# Side-chain swaps in a minibinder against a Myroides DUF1697 protein

Target, a DUF1697 domain-containing protein from Myroides: MKTYITLLRGINVSGKNIIKMDKLKQLCTDLGLHNVQTYIQSGNIVYQTSEQAPSILSKRINNTILTHLGLDIPVLTLESEQFKKIIYENPFTTEEELAQLYITFIEGTPHLKGLNTLMDKKADTELLHITASAIFLVANIGYGKTKVNNTLIENKLKVTATTRNYNTCLKLISLASTI

Starting minibinder, 75 residues: ELPEAERAVIELHIRQLRKALAARRAGEPGAERRTRLAIRQYASPATRERLRELLRETGDPEVRELYELIEEASR

Modelled complex:
Amino acid sequence: MKTYITLLRGINVSGKNIIKMDKLKQLCTDLGLHNVQTYIQSGNIVYQTSEQAPSILSKRINNTILTHLGLDIPVLTLESEQFKKIIYENPFTTEEELAQLYITFIEGTPHLKGLNTLMDKKADTELLHITASAIFLVANIGYGKTKVNNTLIENKLKVTATTRNYNTCLKLISLASTI
Amino acid sequence: ELPEAERAVIELHIRQLRKALAARRAGEPGAERRTRLAIRQYASPATRERLRELLRETGDPEVRELYELIEEASR
């Protein structure tokens, strides 16, 4: 049994792609996933199952949501230890930085020419760190105003990407360790 | 041998550090603060290791200056 974290994209936003968390939990349980826990309306799922490629789990979850709810929801899945390893690559440590820290998880090989565009679009007061697996942004201007958002990252790096704030990431690590 | 994506990220980070150094050399207002912030953002352990390799391989004075700035900031 391995522990996985699946992040849904673009659900429960502005009255669109409405998914109730208890329904999401039931759908995942019906797939045979074990100890399923959901966390907050953005669609974070922690669960256990036999070892599988994260992309296979993403397809299974995407497909069950499509079949039963009629919604084509992009999802990103990581094994829990890989999720933790990525979070611990964060170079930012002050309380002020962490309060504005957003982590964008990427799946796929980033298009390397797009990396320069992210640097060009960053506001002077924002802090940015990039790894092969994630982008760490201290959004000092407020995340709602940043140009280095999930859409830009996906478009310029040609990857699937999902962004969560630091506190959400910590909670998911905690849930993964307790189930 | 590092994977291609990881190497590209390191090279991107070095380019940002060189940009900050250039602004510092030019005496641009605020360049000292921007250099400290660039080091915090981009001088990861992997980037520092790559700079050490470049210094050993090439002896490039600019690489030496970057490495020394990063080491000084780490004290």

The target site combines a helical face, bearing L112, L115, N116, M119 and D120, with a strand running from L127 to T131. F92 and E97 lie to one side. The binder's first helix rests E4 and A8 on target L112, V9 and H13 on the strand, and L12, R15 and Q16 along the helical face. Its second helix brings R40 to target E97, Q41 to the strand and Y42 to M119.

All structures and binding effects here are computed and would still need testing in the laboratory. Swaps are always in the binder, and each variant is compared with the baseline, the best design up to that point.

## 1. V9F

V9F is expected to be a much weaker binder than the starting design. Valine packs against target I130 and T131, whereas the phenylalanine variant has no reliably modelled complex. The ring may be too large for the space beside the strand.

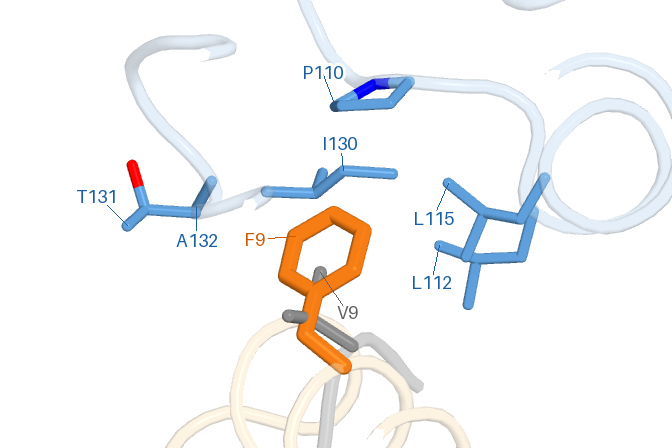
V9F near target L115, I130 and T131, with the old side chain in gray, the new one in orange and target residues in blue. Dashes in these pictures mark polar contacts in a single prediction; some don't hold up in repeat predictions, and the text doesn't count them.

## 2. Q16I

With Q16I, predicted binding is sharply reduced. Glutamine lies against target M119, and with isoleucine the binder cannot be placed confidently. Although a hydrophobic group might seem a natural partner for methionine, this position may need glutamine's reach or its polar tip.

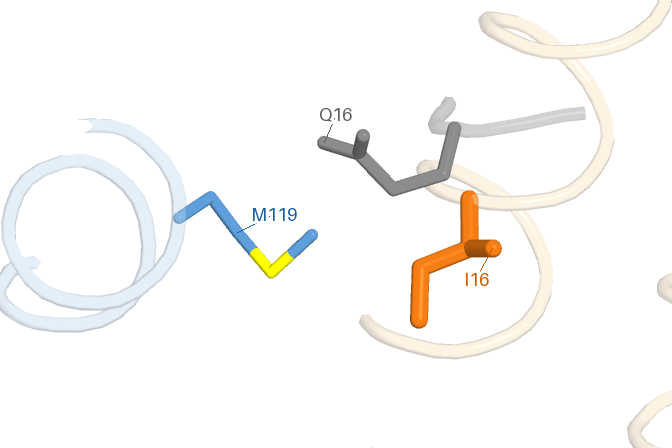
Q16I beside target M119.

## 3. E4V and Q16N

Together, E4V and Q16N underperform badly in silico. The original residues touch target L112 and M119, respectively, and the variant yields no dependable binding arrangement. Both swaps shorten a side chain that meets the target, but their effects cannot be separated.

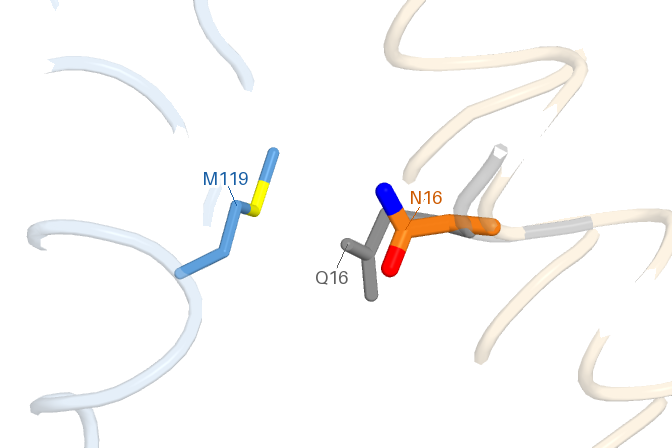
Q16N beside target M119.

## 4. A46F

A46F ranks far lower. Neither residue makes steady target contact from this position in the third helix. Elsewhere, binder E6 gains target A132, while A5 loses P110 and Q41 loses F92. These shifts do not readily explain so large a drop, though the ring might disturb the binder's own packing.

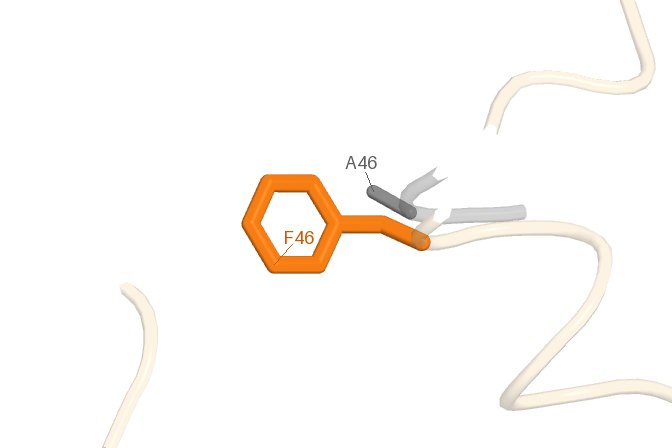
A46F, with no target residue close enough to be drawn.

## 5. L12F and Q16N

Pairing L12F with Q16N is expected to hurt. F12 keeps leucine's contacts with target L115 and M119 but trades N116 for I130, and N16 no longer holds M119. Binder H13 gains a hydrogen bond to the I130 backbone, while R15 loses its bond to N116, and E4 and A5 leave L112 and P110. The first helix seems to shift, though either swap could be responsible.

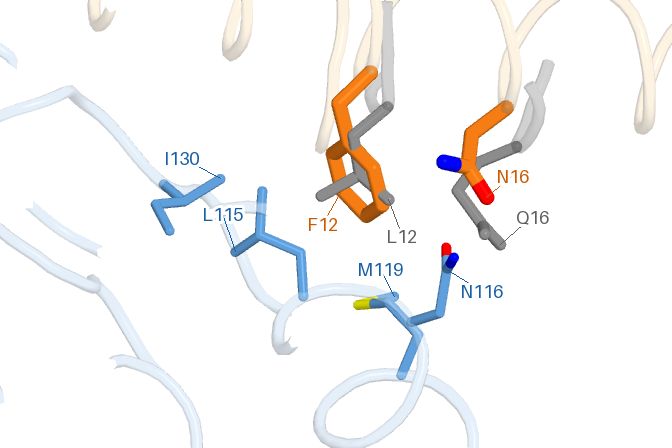
L12F and Q16N with target L115, N116, M119 and I130.

## 6. E4P and V9A

E4P with V9A greatly reduces predicted binding. E4 originally touches target L112, and V9 touches I130 and T131; the variant settles into no convincing complex. Alanine may offer the strand too little surface, or proline may alter the start of the helix.

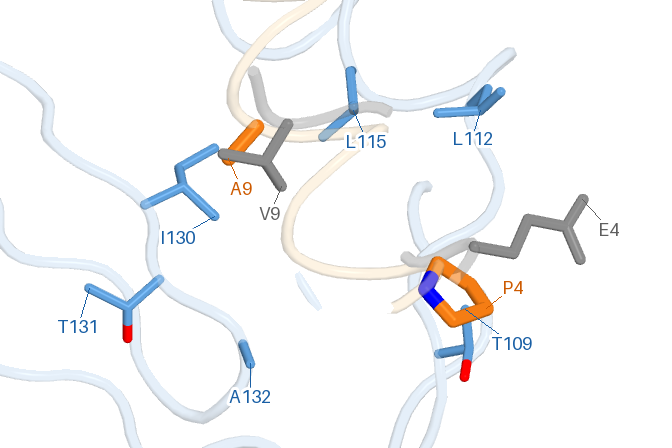
V9A and E4P with target T109, L112, L115, I130 and T131.

## 7. Q41D

Q41D falls far below the baseline in the computed ranking. Glutamine packs on target F92, L127 and L128 and hydrogen-bonds to the L128 backbone, while its own backbone bonds to H129. With aspartate, the binder's placement is uncertain. This shorter, charged side chain cannot normally donate a hydrogen bond and probably suits the hydrophobic surroundings poorly.

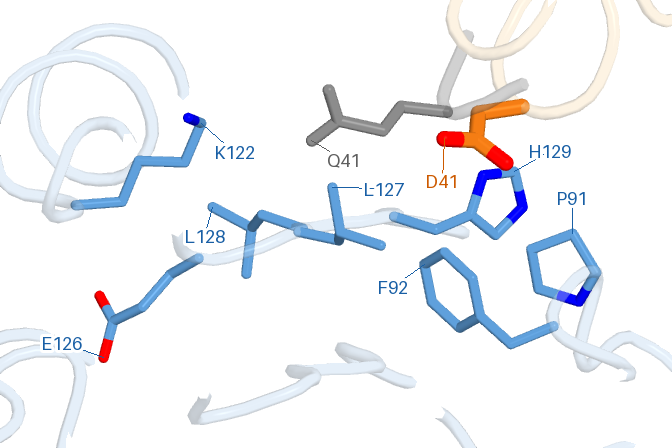
Q41D among target F92, L127, L128 and H129.

## 8. E4L and H13G

The variant carrying E4L and H13G is expected to bind much more weakly. Position 4 moves from target L112 to T109, and position 13 loses its contact with I130. Glycine removes a side chain from the interface and tends to destabilize helices, making it a plausible cause, although E4L may also contribute.

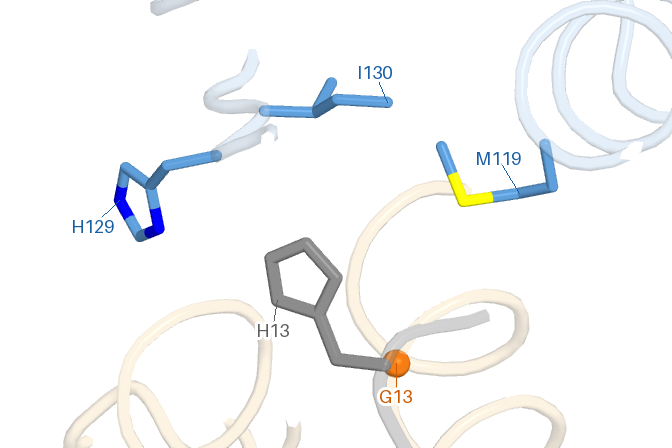
H13G near target M119, H129 and I130.

## 9. E6Q

E6Q underperforms in silico. Both glutamate and glutamine only graze target A132 from the first helix, so the contacts do not explain the decline. The swap removes a negative charge with little change in shape. The starting design remains the baseline.

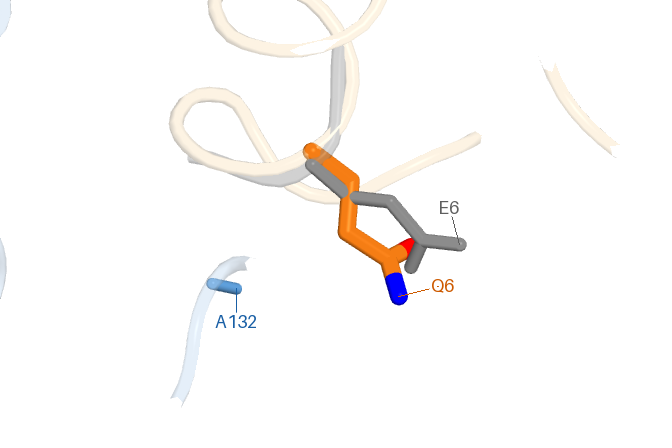
E6Q beside target A132.

## 10. V9P and S44V

With V9P and S44V, predicted binding is improved. P9 keeps valine's contacts with target I130 and T131 and adds L115. In the loop after the second helix, V44 packs on H129, which serine only brushed. Binder H13 gains packing on H129 and a hydrogen bond to the I130 backbone, and R40 gains a bond to T93, while A5 loses P110.

Proline often disrupts helices, but its compact ring may fit well between the target's helix and strand, and valine adds nonpolar surface at H129. Neither swap can take the credit alone. Both are carried forward in the new baseline.

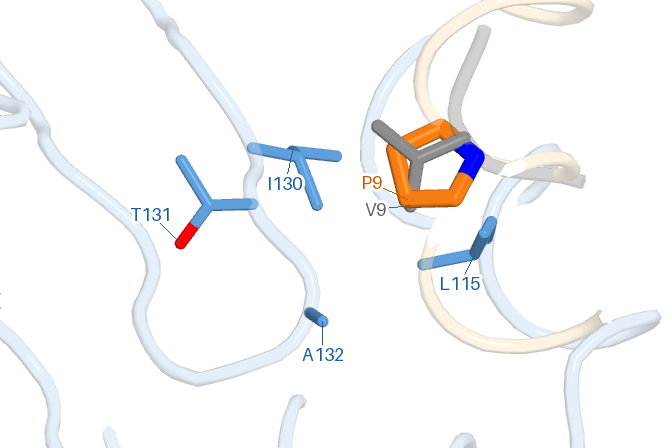
V9P with target L115, I130, T131 and A132.

## 11. E1M and R56E

E1M and R56E leave predicted binding essentially unchanged. Position 1 is at the binder's N-terminus and position 56 is in its third helix. Neither has a steady target contact before or after, which probably explains why even a charge reversal is tolerated. Neither swap is kept.

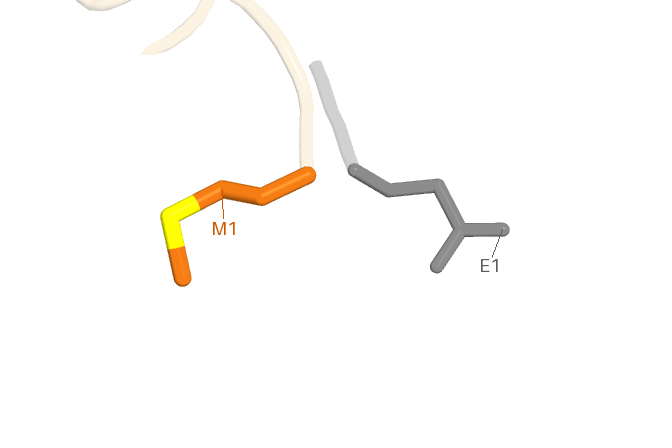
E1M, with no target residue close enough to be drawn.

## 12. H13I

H13I is expected to hurt considerably. Baseline histidine packs on target H129 and I130 and hydrogen-bonds to the I130 backbone. Isoleucine has no side-chain group able to make that bond, which may be why the variant lacks a well-defined bound position.

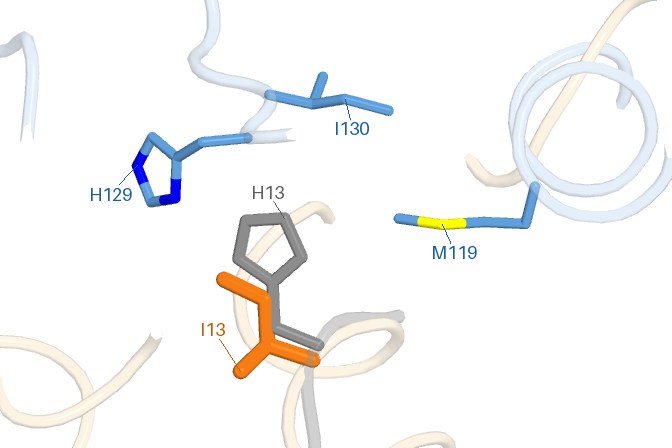
H13I, laid onto the baseline's pose, with target M119, H129 and I130.

## 13. E1M and Q16E

Combining E1M with Q16E gives about the same rank as the baseline. Position 1 stays clear of the target, and E16 packs on M119 as glutamine does. Binder L12 loses N116 and R40 loses its bond to T93, at little apparent cost. Glutamate preserves glutamine's length and polarity, suggesting that these matter more here than charge. The baseline stays as it is.

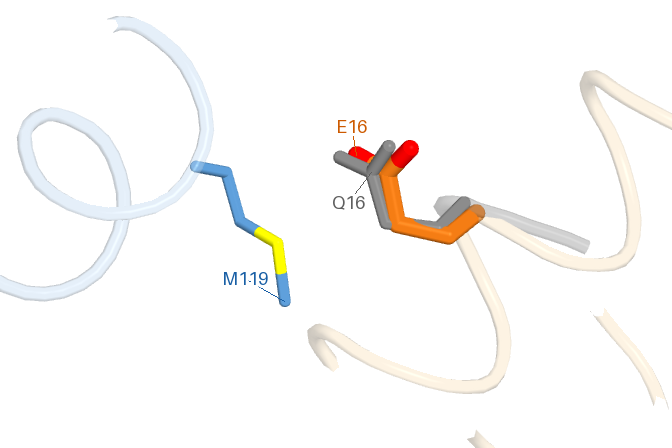
Q16E beside target M119.

## 14. E4M and E6Y

E4M plus E6Y ranks much lower. Methionine loses glutamate's contact with target L112, tyrosine still only skims A132, and binder R15 loses its hydrogen bond to N116. The larger, less polar residues gain no packing and remove two negative charges from the first helix. How much each contributes is unresolved.

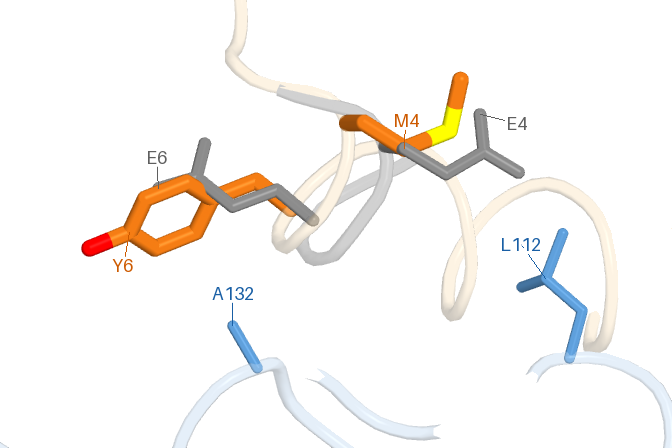
E4M and E6Y with target L112 and A132.

## 15. E4D and Y42R

For E4D with Y42R, predicted binding drops steeply. In the baseline, E4 touches target L112 and Y42 packs on M119; the variant gives no trustworthy complex. Replacing an aromatic ring with a charged chain is the more drastic change, but shortening E4 could matter too.

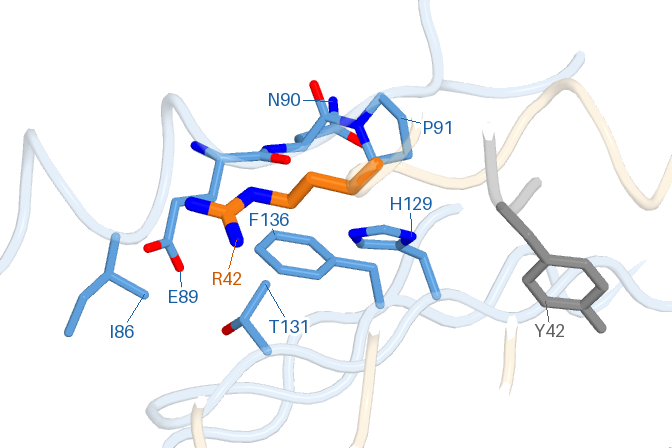
Y42R, laid onto the baseline's pose, with target I86, E89, N90, P91, H129, T131 and F136.

## 16. R40D

R40D underperforms by a wide margin in silico. Arginine forms a salt bridge with target E97 and hydrogen-bonds to T93 and the P91 backbone. With aspartate, no clear binding mode emerges. The short acidic side chain probably gives up these interactions and may be repelled by E97.

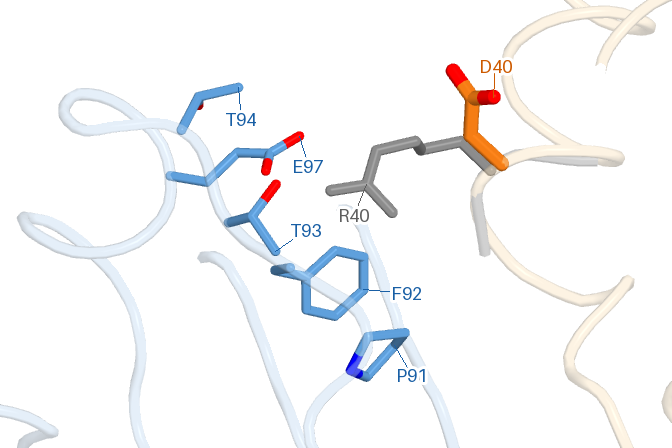
R40D, laid onto the baseline's pose, with target P91, F92, T93 and E97.

## 17. H13F

H13F is expected to be a far weaker binder. Phenylalanine retains an aromatic ring where histidine packs on target H129 and I130, yet the variant cannot be positioned with confidence. Like isoleucine and glycine, it lacks a side chain that can bond to the I130 backbone, suggesting that histidine's ring nitrogens matter.

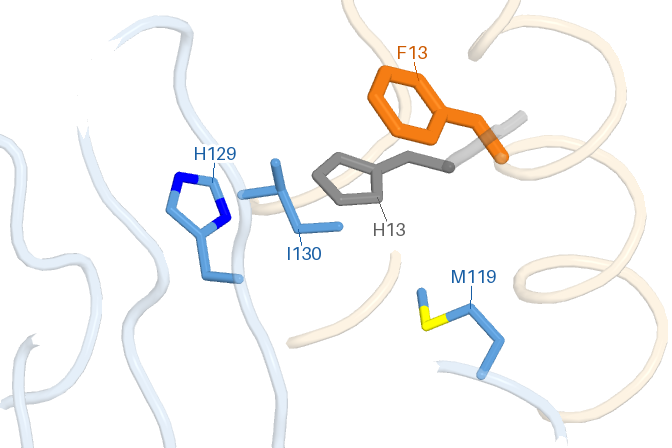
H13F with target M119, H129 and I130.

## 18. L12A

L12A outperforms the baseline in silico. Leucine touches target L115, N116 and M119, whereas alanine keeps only L115. Binder E11 now packs on L112 as E4 leaves it, and H13 reaches M119. R15 exchanges its hydrogen bond to N116 for packing, and R40 loses its bond to T93. The smaller, helix-favoring residue may let its neighbors settle closer to the target. The swap is kept.

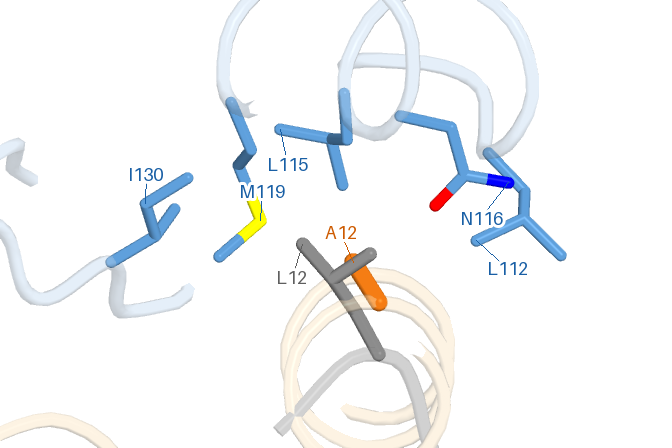
L12A with target L112, L115, N116, M119 and I130.

## The resulting design

The best design carries V9P, L12A and S44V and ranks far above the starting design, with a confidently predicted interface.

Final sequence: ELPEAERAPIEAHIRQLRKALAARRAGEPGAERRTRLAIRQYAVPATRERLRELLRETGDPEVRELYELIEEASR

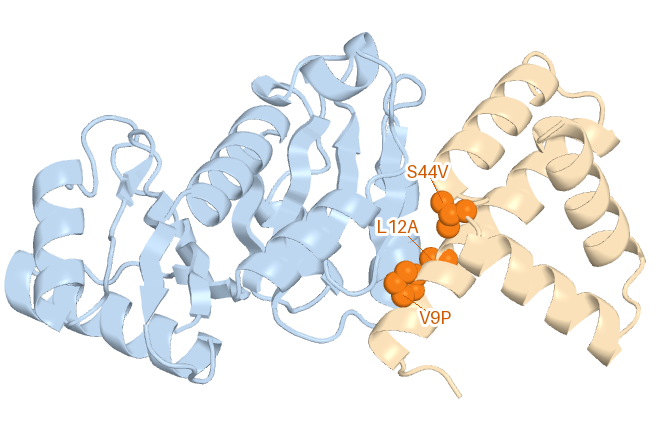
The final complex, with the target in pale blue, the binder in pale orange and the side chains changed by V9P, L12A and S44V as orange spheres.

## What the target wants from a binder

At the target's strand, the predictions favor side chains that both pack and hydrogen-bond to the backbone: binder H13 at I130 and Q41 at L128. Purely hydrophobic residues at 13 and aspartate at 41 are disfavored. Nearby, compact nonpolar P9 and V44 are favored as a pair, meeting target L115, I130, T131 and H129.

Against the helical face, the predictions favor small alanine at binder position 12 and a long polar residue at 16, with Y42 retained on target M119. In the final model, binder R15 and K19 form salt bridges with D120, and Q16 hydrogen-bonds to it, although positions 15 and 19 are untested. Opposite target E97, arginine at 40 is strongly favored over aspartate.

The predictions argue against adding bulk for its own sake: phenylalanine ranks lower at 9, 13 and 46, and also at 12 alongside Q16N. They favor keeping E6, and E4 is a cautious choice because every variant altering it ranks far lower, though always with a second swap present.